# Fitting a minibinder to an anti-sigma factor antagonist

How can a small protein cover an oily patch while satisfying the polar groups around it? On this target, an anti-sigma factor antagonist from Deferribacterales, exposed leucines, valines and methionines lie among serines and charged side chains, which need new partners when they lose water.

Target sequence: MMKIHTEDYGQFKVLKVAGKVDILTSSEIRAKLADVARARISVLVVDLDKVVYMDSSGLATFLEGLKSMKEYGGVLRLVNVPERIDKVLKLMKLDQVFEVYDSVDEASRGK

Starting minibinder, 84 residues: MRKSFFESLSESELERLFDILIQVMKLFPNFGFPFGEEIDEKDIKKAEASLEKAKNYFIKQGKNEDAELIARYYKDFIKELKEQ

In silico complex, binder last:
């Protein structure tokens, strides 16, 4: 089961995801990312602290969001990436694509 | 210092690769490889089979350039797996 929660700070938004991110649950994340892009949010911080599983369809969903936001100069940043997921990012070379930070505060500033 | 595969691509190649990866990752969930498990010879064979499936998917659509790009990415990925 997956839960998703958003916190809105104006031009800066946090998307908190919990549970499994896979082909069955990615549609809800995709909808939230579409809302973010429609609102042209400058900075989206995705908090993965409570994610226990993610497969390639889950990663693809976030990659879609990153690409969509890049079209208007927005950024998508990851925080609290669990060790198992971080290992997958590195193996796929996607750690060179996603900005990863240790906290929401750092991700909001790009530091 | 080794240059990453992504850093070797032009901006247009990178855009194309993202579109291709999104398609492949949606269509082939086990393109995602061993997730937290030890990598063995069976995992490498699965990755190689996934490469062939992804290539054939694009070839059948007449998208030979996409097939070549995903093949380059996936061969680099398999090389990294073998070096784990």
């Amino acid at each position: 089961m997956m839960k998703i929660h958003t916190e809105d700070y104006g031009q800066f938004k946090v998307l908190k995801v919990a549970g499994k991110v896979d082909i069955l649950t990615s549609s809800e994340i995709r909808a939230k990312l579409a809302d973010v892009a429609r609102a042209r949010i400058s900075v989206l911080v995705v908090d993965l602290d409570k994610v226990v599983y993610m497969d390639s369809s889950g990663l693809a969903t976030f990659l879609e969001g990153l690409k969509s936001m890049k079209e208007y100069g927005g950024v998508l940043r990851l925080v609290n990436v669990p060790e198992r997921i971080d290992k997958v990012l590195k193996l796929m070379k996607l750690d060179q694509v996603f900005e990863v930070y240790d906290s929401v505060d750092e991700a909001s500033r790009g530091k | 210092m080794r240059k990453s595969f992504f850093e070797s691509l032009s901006e247009s190649e990178l855009e194309r690769l993202f579109d291709i990866l999104i398609q492949v990752m949606k269509l082939f969930p086990n393109f995602g490889f061993p997730f937290g498990e030890e990598i063995d010879e069976k995992d490498i064979k699965k990755a190689e089979a996934s490469l062939e499936k992804a290539k054939n998917y694009f070839i059948k659509q007449g998208k030979n350039e996409d097939a070549e790009l995903i093949a380059r990415y996936y061969k680099d990925f398999i090389k990294e797996l073998k070096e784990q």

All structures and binding effects here are computed, not measured, and may be mistaken. Each round compares a variant with the parent sequence, the best design so far. Substitutions are always in the binder, and target residues are labelled as such.

## 1. D19L/F28M/P29A

Could D19L/F28M/P29A give the binder a tighter hold?

Prediction: No, a far looser hold.

In the parent, D19 on helix 1 forms a salt bridge with target K67, while loop residues F28 and P29 graze target S56. The variant cannot be placed reliably. Leucine cannot keep the bridge, and losing proline may loosen the loop, but the effects are inseparable here.

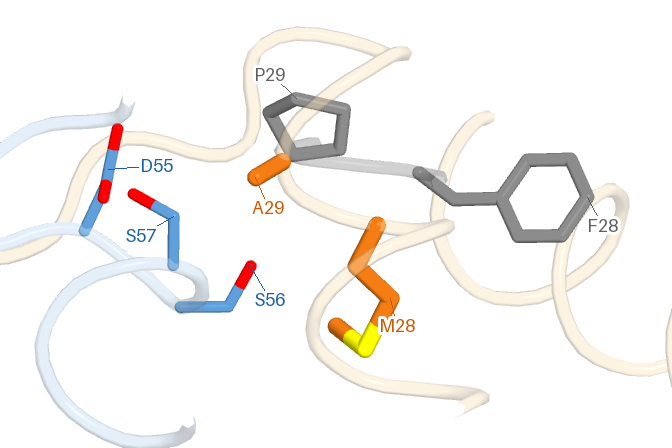
P29A and F28M, with old side chains gray, new ones orange, and target D55, S56 and S57 blue. Here and below, any dashes link polar atoms that lie close in one sampled model; the text follows the consensus of the predictions, so the two can differ.

## 2. F18L/M25H/F35I

Would the binder bind better or worse after F18L/M25H/F35I?

Prediction: Neither, it should be similar.

On helix 1, L18 keeps target V97 and adds target L63. H25 retains target S56 and A60 but exchanges target L59 and M92 for S57. In the loop, I35 still meets target V88. Gains and losses may balance, and the parent stays.

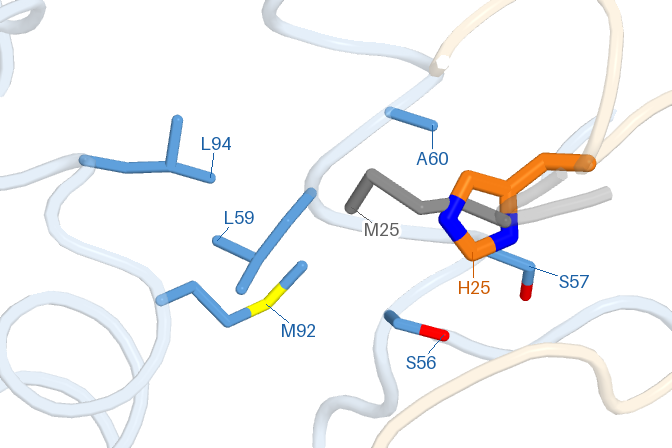
M25H with target S56, S57, L59, A60 and M92.

## 3. S4E/F18W/F35M

What is the binding consequence of S4E/F18W/F35M?

Prediction: Essentially unaltered binding.

Near the N-terminus, E4 loses a faint contact with target Q96. W18 keeps target V97 and reaches target L63, suggesting room for hydrophobic side chains of different sizes. M35 trades target M54 and V88 for Y53 while keeping its backbone hydrogen bond to target R84.

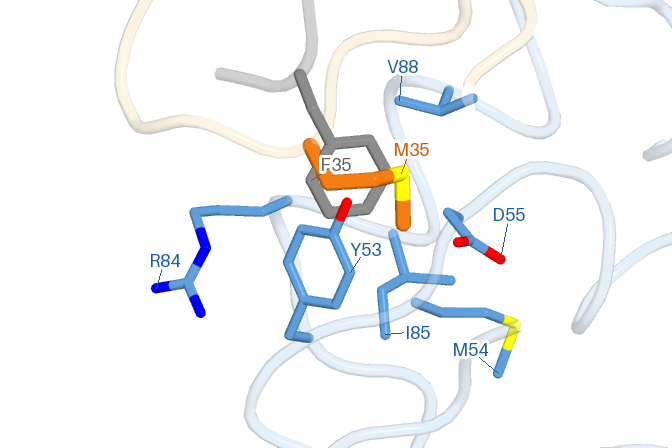
F35M with target Y53, M54, R84 and V88.

## 4. R2K/S4A/Q84S

Is R2K/S4A/Q84S a help, a hindrance, or neither?

Prediction: Neither, really.

These positions lie at the binder's ends. K2 loses a glancing contact with target K93, A4 still brushes target Q96, and S84 leaves target L91. Those contacts seem dispensable, although a new hydrogen bond from the binder's F28 backbone to target S56 may compensate.

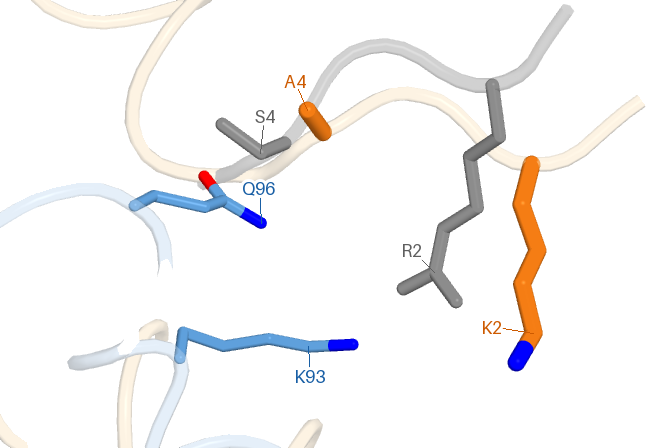
R2K and S4A with target K93 and Q96.

## 5. R2N/F33L/G36P

Does R2N/F33L/G36P leave binding intact?

Prediction: Yes, essentially untouched.

Loop residue F33 rests against target M92, whereas L33, like N2, finds no lasting partner. P36 skims target R84 as glycine does. The ring at position 33 appears unnecessary in this setting.

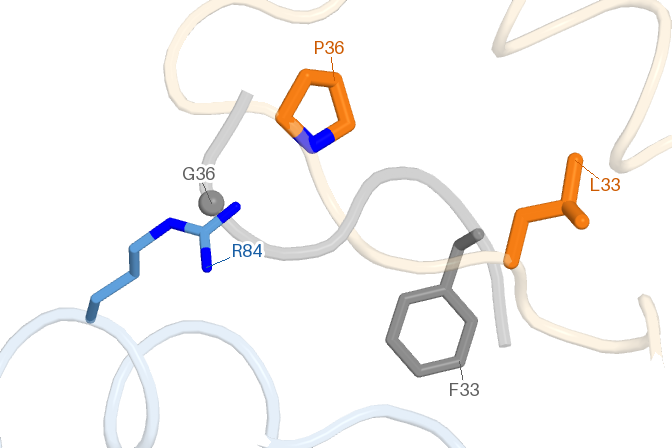
F33L and G36P with target R84, the old binder overlaid on the new pose.

## 6. M25N/F28H/D76Q

Could M25N/F28H/D76Q tighten the hold on the target?

Prediction: No, a looser hold.

The parent's M25 nestles among target S56, L59, A60 and M92, while F28 and helix 3 residue D76 make only marginal contacts. No dependable complex emerges for the variant. Short, polar asparagine plausibly fills methionine's place poorly, though the other substitutions may contribute.

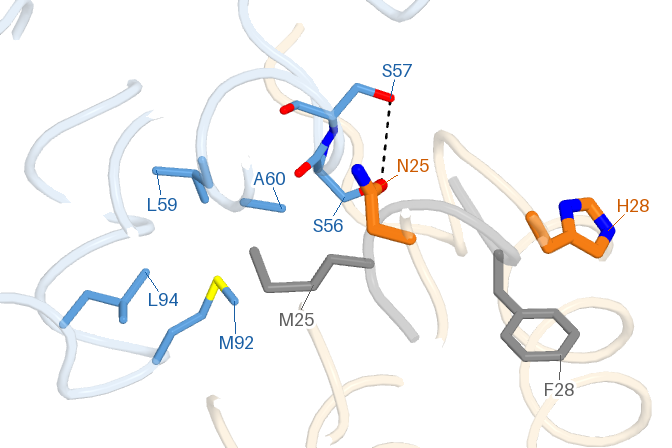
M25N and F28H with target S56, L59, A60 and M92.

## 7. F6I/D19S/M25D

Would binding be better or worse after F6I/D19S/M25D?

Prediction: Worse, apparently.

The binder gives up the F6 ring, which lies against target K93 and V97, and the D19 charge that pairs with target K67. Aspartate at 25 would also bring charge into largely nonpolar surroundings. Any of these could hurt, and the variant's placement is too uncertain to say which.

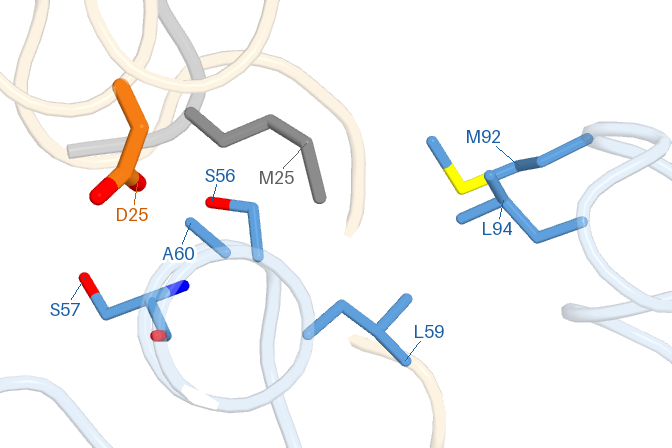
M25D with target S56, L59, A60 and M92.

## 8. G32K/G36H/F77W

What does G32K/G36H/F77W mean for binding?

Prediction: Reduced binding.

On helix 3, the parent's F77 covers target L91 and M92, while the two loop glycines make little or no contact. Tryptophan may crowd that patch, or the larger loop residues may fit poorly. Without a trustworthy model of the variant, both remain guesses.

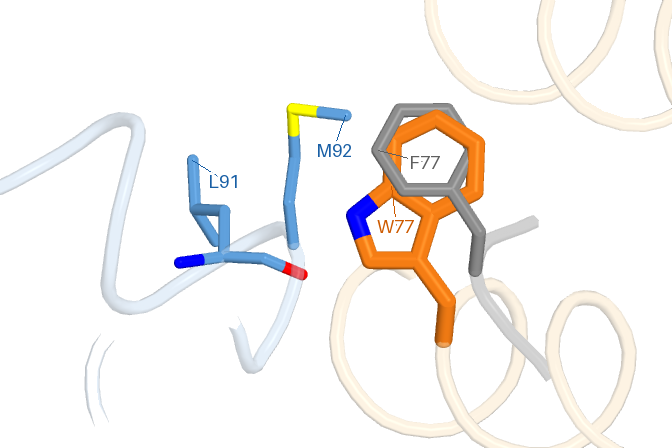
F77W with target L91 and M92.

## 9. D76R/F77N/E80D

What is the verdict on D76R/F77N/E80D: help, hindrance, or neither?

Prediction: Neither, really.

N77 replaces aromatic packing with a hydrogen bond to the backbone of target L91 and contact with target K93. D80 preserves the salt bridge to that lysine, while R76 puts a like charge nearby. Position 77 apparently tolerates a polar residue that finds a partner.

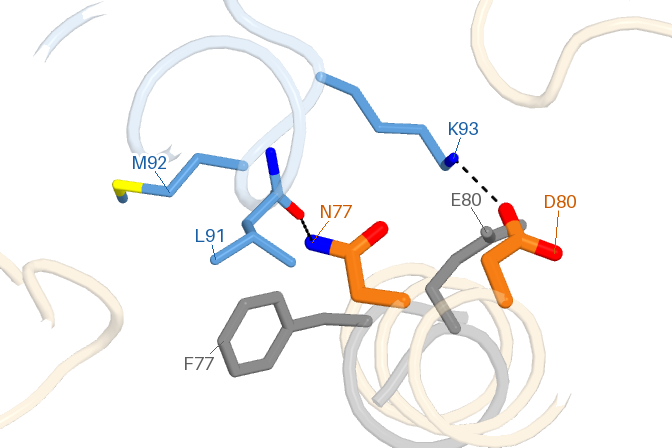
F77N and E80D with target L91, M92 and K93.

## 10. E15T/P29I/F31L

Does E15T/P29I/F31L leave binding intact?

Prediction: No, it impairs binding.

In the parent, E15 on helix 1 grazes target K67, P29 grazes target S56, and F31 has no stable partner. These contacts explain little, and the variant's position is unresolved. Both variants lacking P29 fare poorly, so proline may help shape the loop.

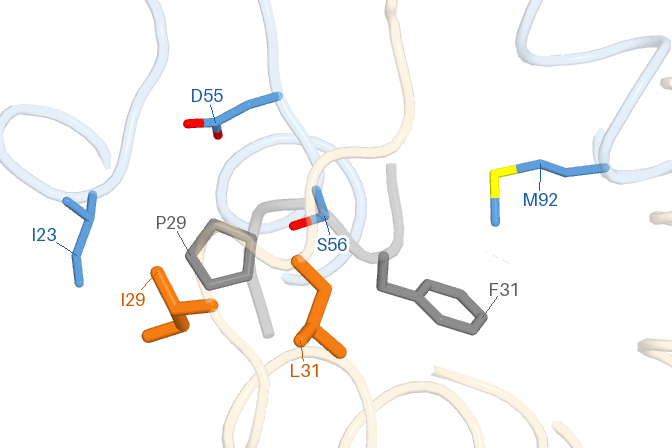
P29I and F31L with target I23, D55, S56 and M92.

## 11. S4T/Y73R/Q84N

Could S4T/Y73R/Q84N give a tighter hold?

Prediction: No, a much looser hold.

On helix 3, Y73 hydrogen-bonds to the backbone of target M92. The variant yields no reliable arrangement. Because positions 4 and 84 tolerate other changes, suspicion falls on arginine, which replaces a rigid ring with a flexible positive side chain near target K93.

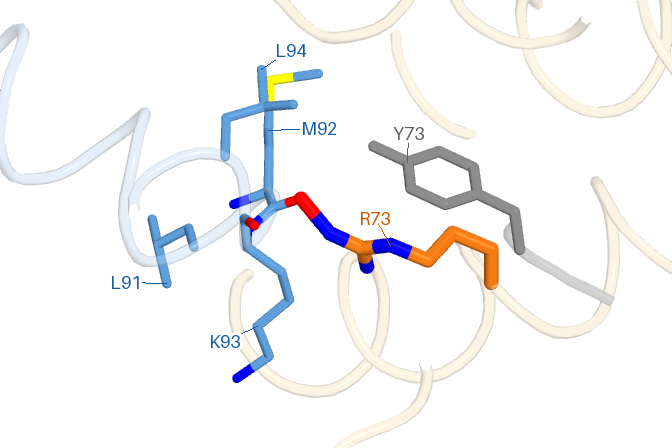
Y73R with target L91, M92, K93 and L94.

## 12. F18I/L21I/F35I

Would the binder do better or worse with F18I/L21I/F35I?

Prediction: Neither, binding should be similar.

I18 keeps target V97, and I21 on helix 1 still just reaches target L63. I35 retains target M54 and adds target D55, but loses target V88 and R84. Neither phenylalanine seems essential when its replacement is hydrophobic.

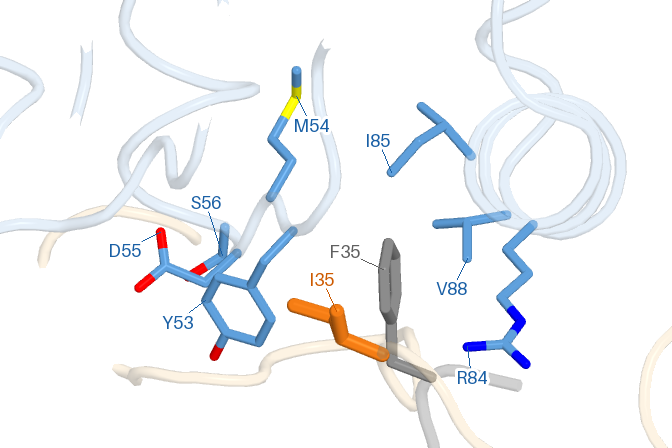
F35I with target M54, D55, R84 and V88.

## 13. L14R/F35L/E38D

What is the binding consequence of L14R/F35L/E38D?

Prediction: Enhanced binding.

Neither R14 on helix 1 nor D38 in the loop steadily touches the target. L35 gives up target M54 and V88 and only brushes target R84. Elsewhere, binder E15 gains a salt bridge with target K70, which may help, but the substituted residues' own contacts do not explain the gain. All three substitutions enter the parent sequence.

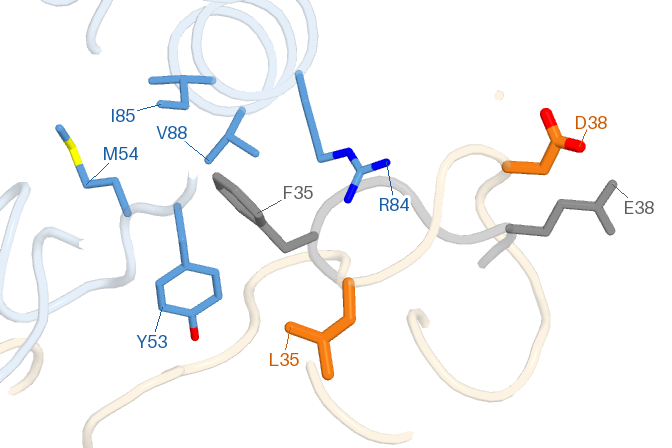
F35L and E38D with target M54, R84 and V88.

## 14. M25Q/E37S/Y73F

Is M25Q/E37S/Y73F a help, a hindrance, or neither?

Prediction: A hindrance.

Q25 loses target S56 and L59, lying against target S57 and A60. Loop residue S37 forfeits the salt bridge with target R84. F73 still touches target M92 but lacks the hydroxyl that bonds to its backbone. The binder shifts, and new backbone hydrogen bonds from its F33 and L35 apparently fail to compensate.

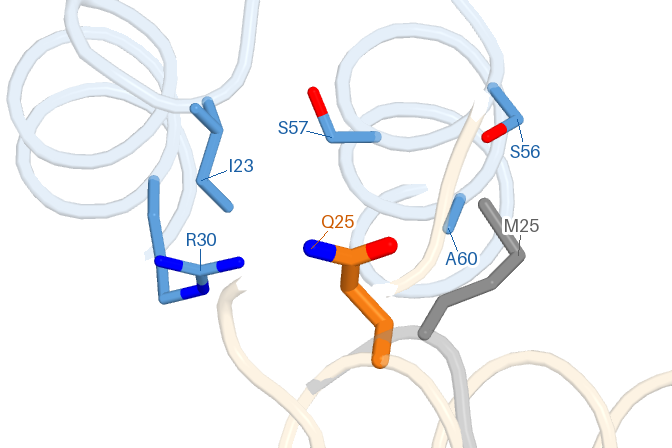
M25Q with target S56, S57 and A60, the old binder overlaid on the new pose.

## 15. F6H/F18S/K26H

Does F6H/F18S/K26H leave binding intact?

Prediction: No, it weakens binding.

S18 loses phenylalanine's packing against target L94 and V97, and H26 on helix 1 loses the salt bridge to target E64. The binder moves, with H6 keeping its neighbours and adding a hydrogen bond to the backbone of target K93. The helix 1 losses probably outweigh that addition.

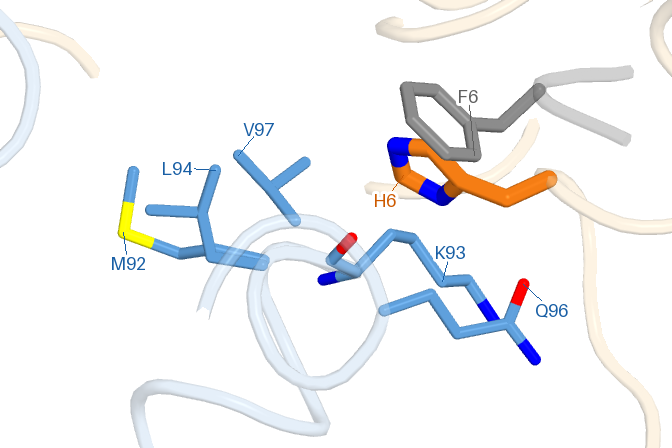
F6H with target K93, Q96 and V97.

## 16. F18S/L21F/I39F

Could F18S/L21F/I39F strengthen the binder's hold?

Prediction: No, the hold loosens.

S18 hydrogen-bonds to target K67 but abandons target L94 and V97. The larger F21 reaches target A60 and M92, while loop residue F39 only skims target L91. This second setback with serine suggests that position 18 needs hydrophobic bulk.

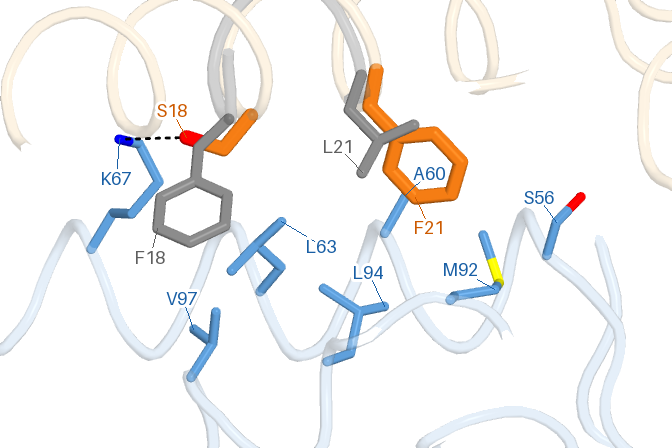
F18S and L21F with target A60, K67, M92, L94 and V97.

## 17. F31Y/E37D/E80A

Would binding be better or worse after F31Y/E37D/E80A?

Prediction: Neither, it should be similar.

Y31 loses a slight contact with target S56, and the shorter D37 still pairs with target R84. A80 drops the salt bridge to target K93, which is either dispensable or offset, perhaps by a new hydrogen bond from binder S4 to target Q96. The parent stays.

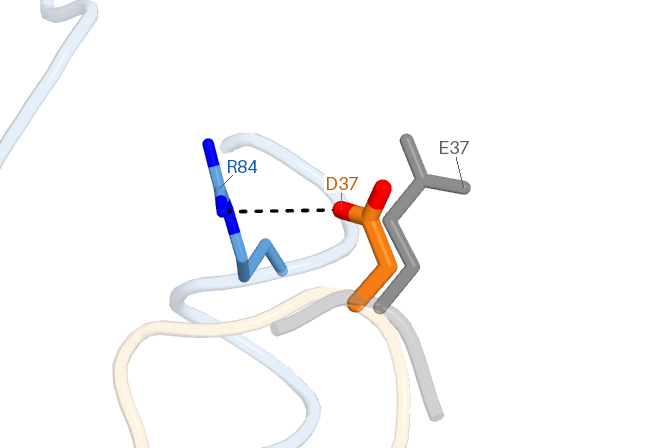
E37D with target R84.

## 18. G32A/N64L/D76E

What does G32A/N64L/D76E mean for binding?

Prediction: Greatly enhanced binding.

Where G32 has no lasting contact, A32 fits against target S56 and M92 and hydrogen-bonds to that serine through its backbone. The binder repositions, bringing its F18 against target K67 and breaking its E15 bridge to target K70. Alanine may steady the loop in a shape that presents its backbone to the target. Positions 64 and 76 stay out of contact, but leucine and glutamate could stabilise helix 3, so no single substitution earns the credit. All three are kept.

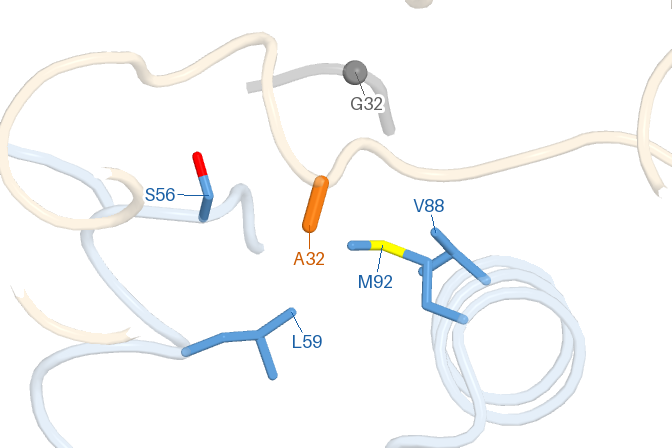
G32A with target S56, L59, V88 and M92, the old binder overlaid on the new pose.

## What this target wants

The best design carries L14R/G32A/F35L/E38D/N64L/D76E. Its interface is confidently modelled, and it is predicted to bind far better than the start.

Final sequence: MRKSFFESLSESERERLFDILIQVMKLFPNFAFPLGEDIDEKDIKKAEASLEKAKNYFIKQGKLEDAELIARYYKEFIKELKEQ

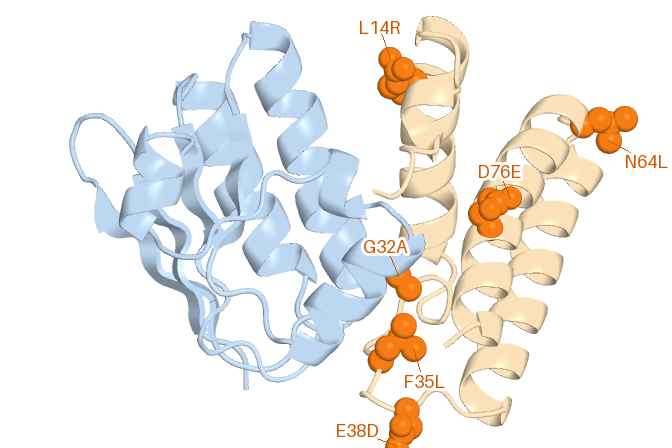
The final complex, with the target pale blue, the binder pale orange and side chains that differ from the start as orange spheres.

The predictions favor a hydrophobic centre with polar partners around it, although grouped substitutions make each assignment tentative. On binder helix 1, they favor a hydrophobic residue at 18 facing target L63 and V97, and methionine at 25 beside target S56 and L59, with histidine tolerated. Binder D19 and K26 supply opposite charges to target K67 and E64.

Elsewhere, they favor keeping binder F6 against target K93 and V97, and binder Y73, whose ring and hydroxyl both engage target M92. Binder F77 covers target V88, L91 and M92, though asparagine is tolerated there. In the binder's loop, they favor F28, P29 and a small alanine at 32, all offering backbone hydrogen bonds to target S56, with leucine at 35 against target K87 and V88.

The substitutions to avoid are those at the interface in variants predicted to bind less well: serine at 18; asparagine, aspartate or glutamine at 25; and replacement of F6, D19, F28, P29 or Y73. On thinner evidence, the same goes for histidine at 26, lysine at 32 and tryptophan at 77.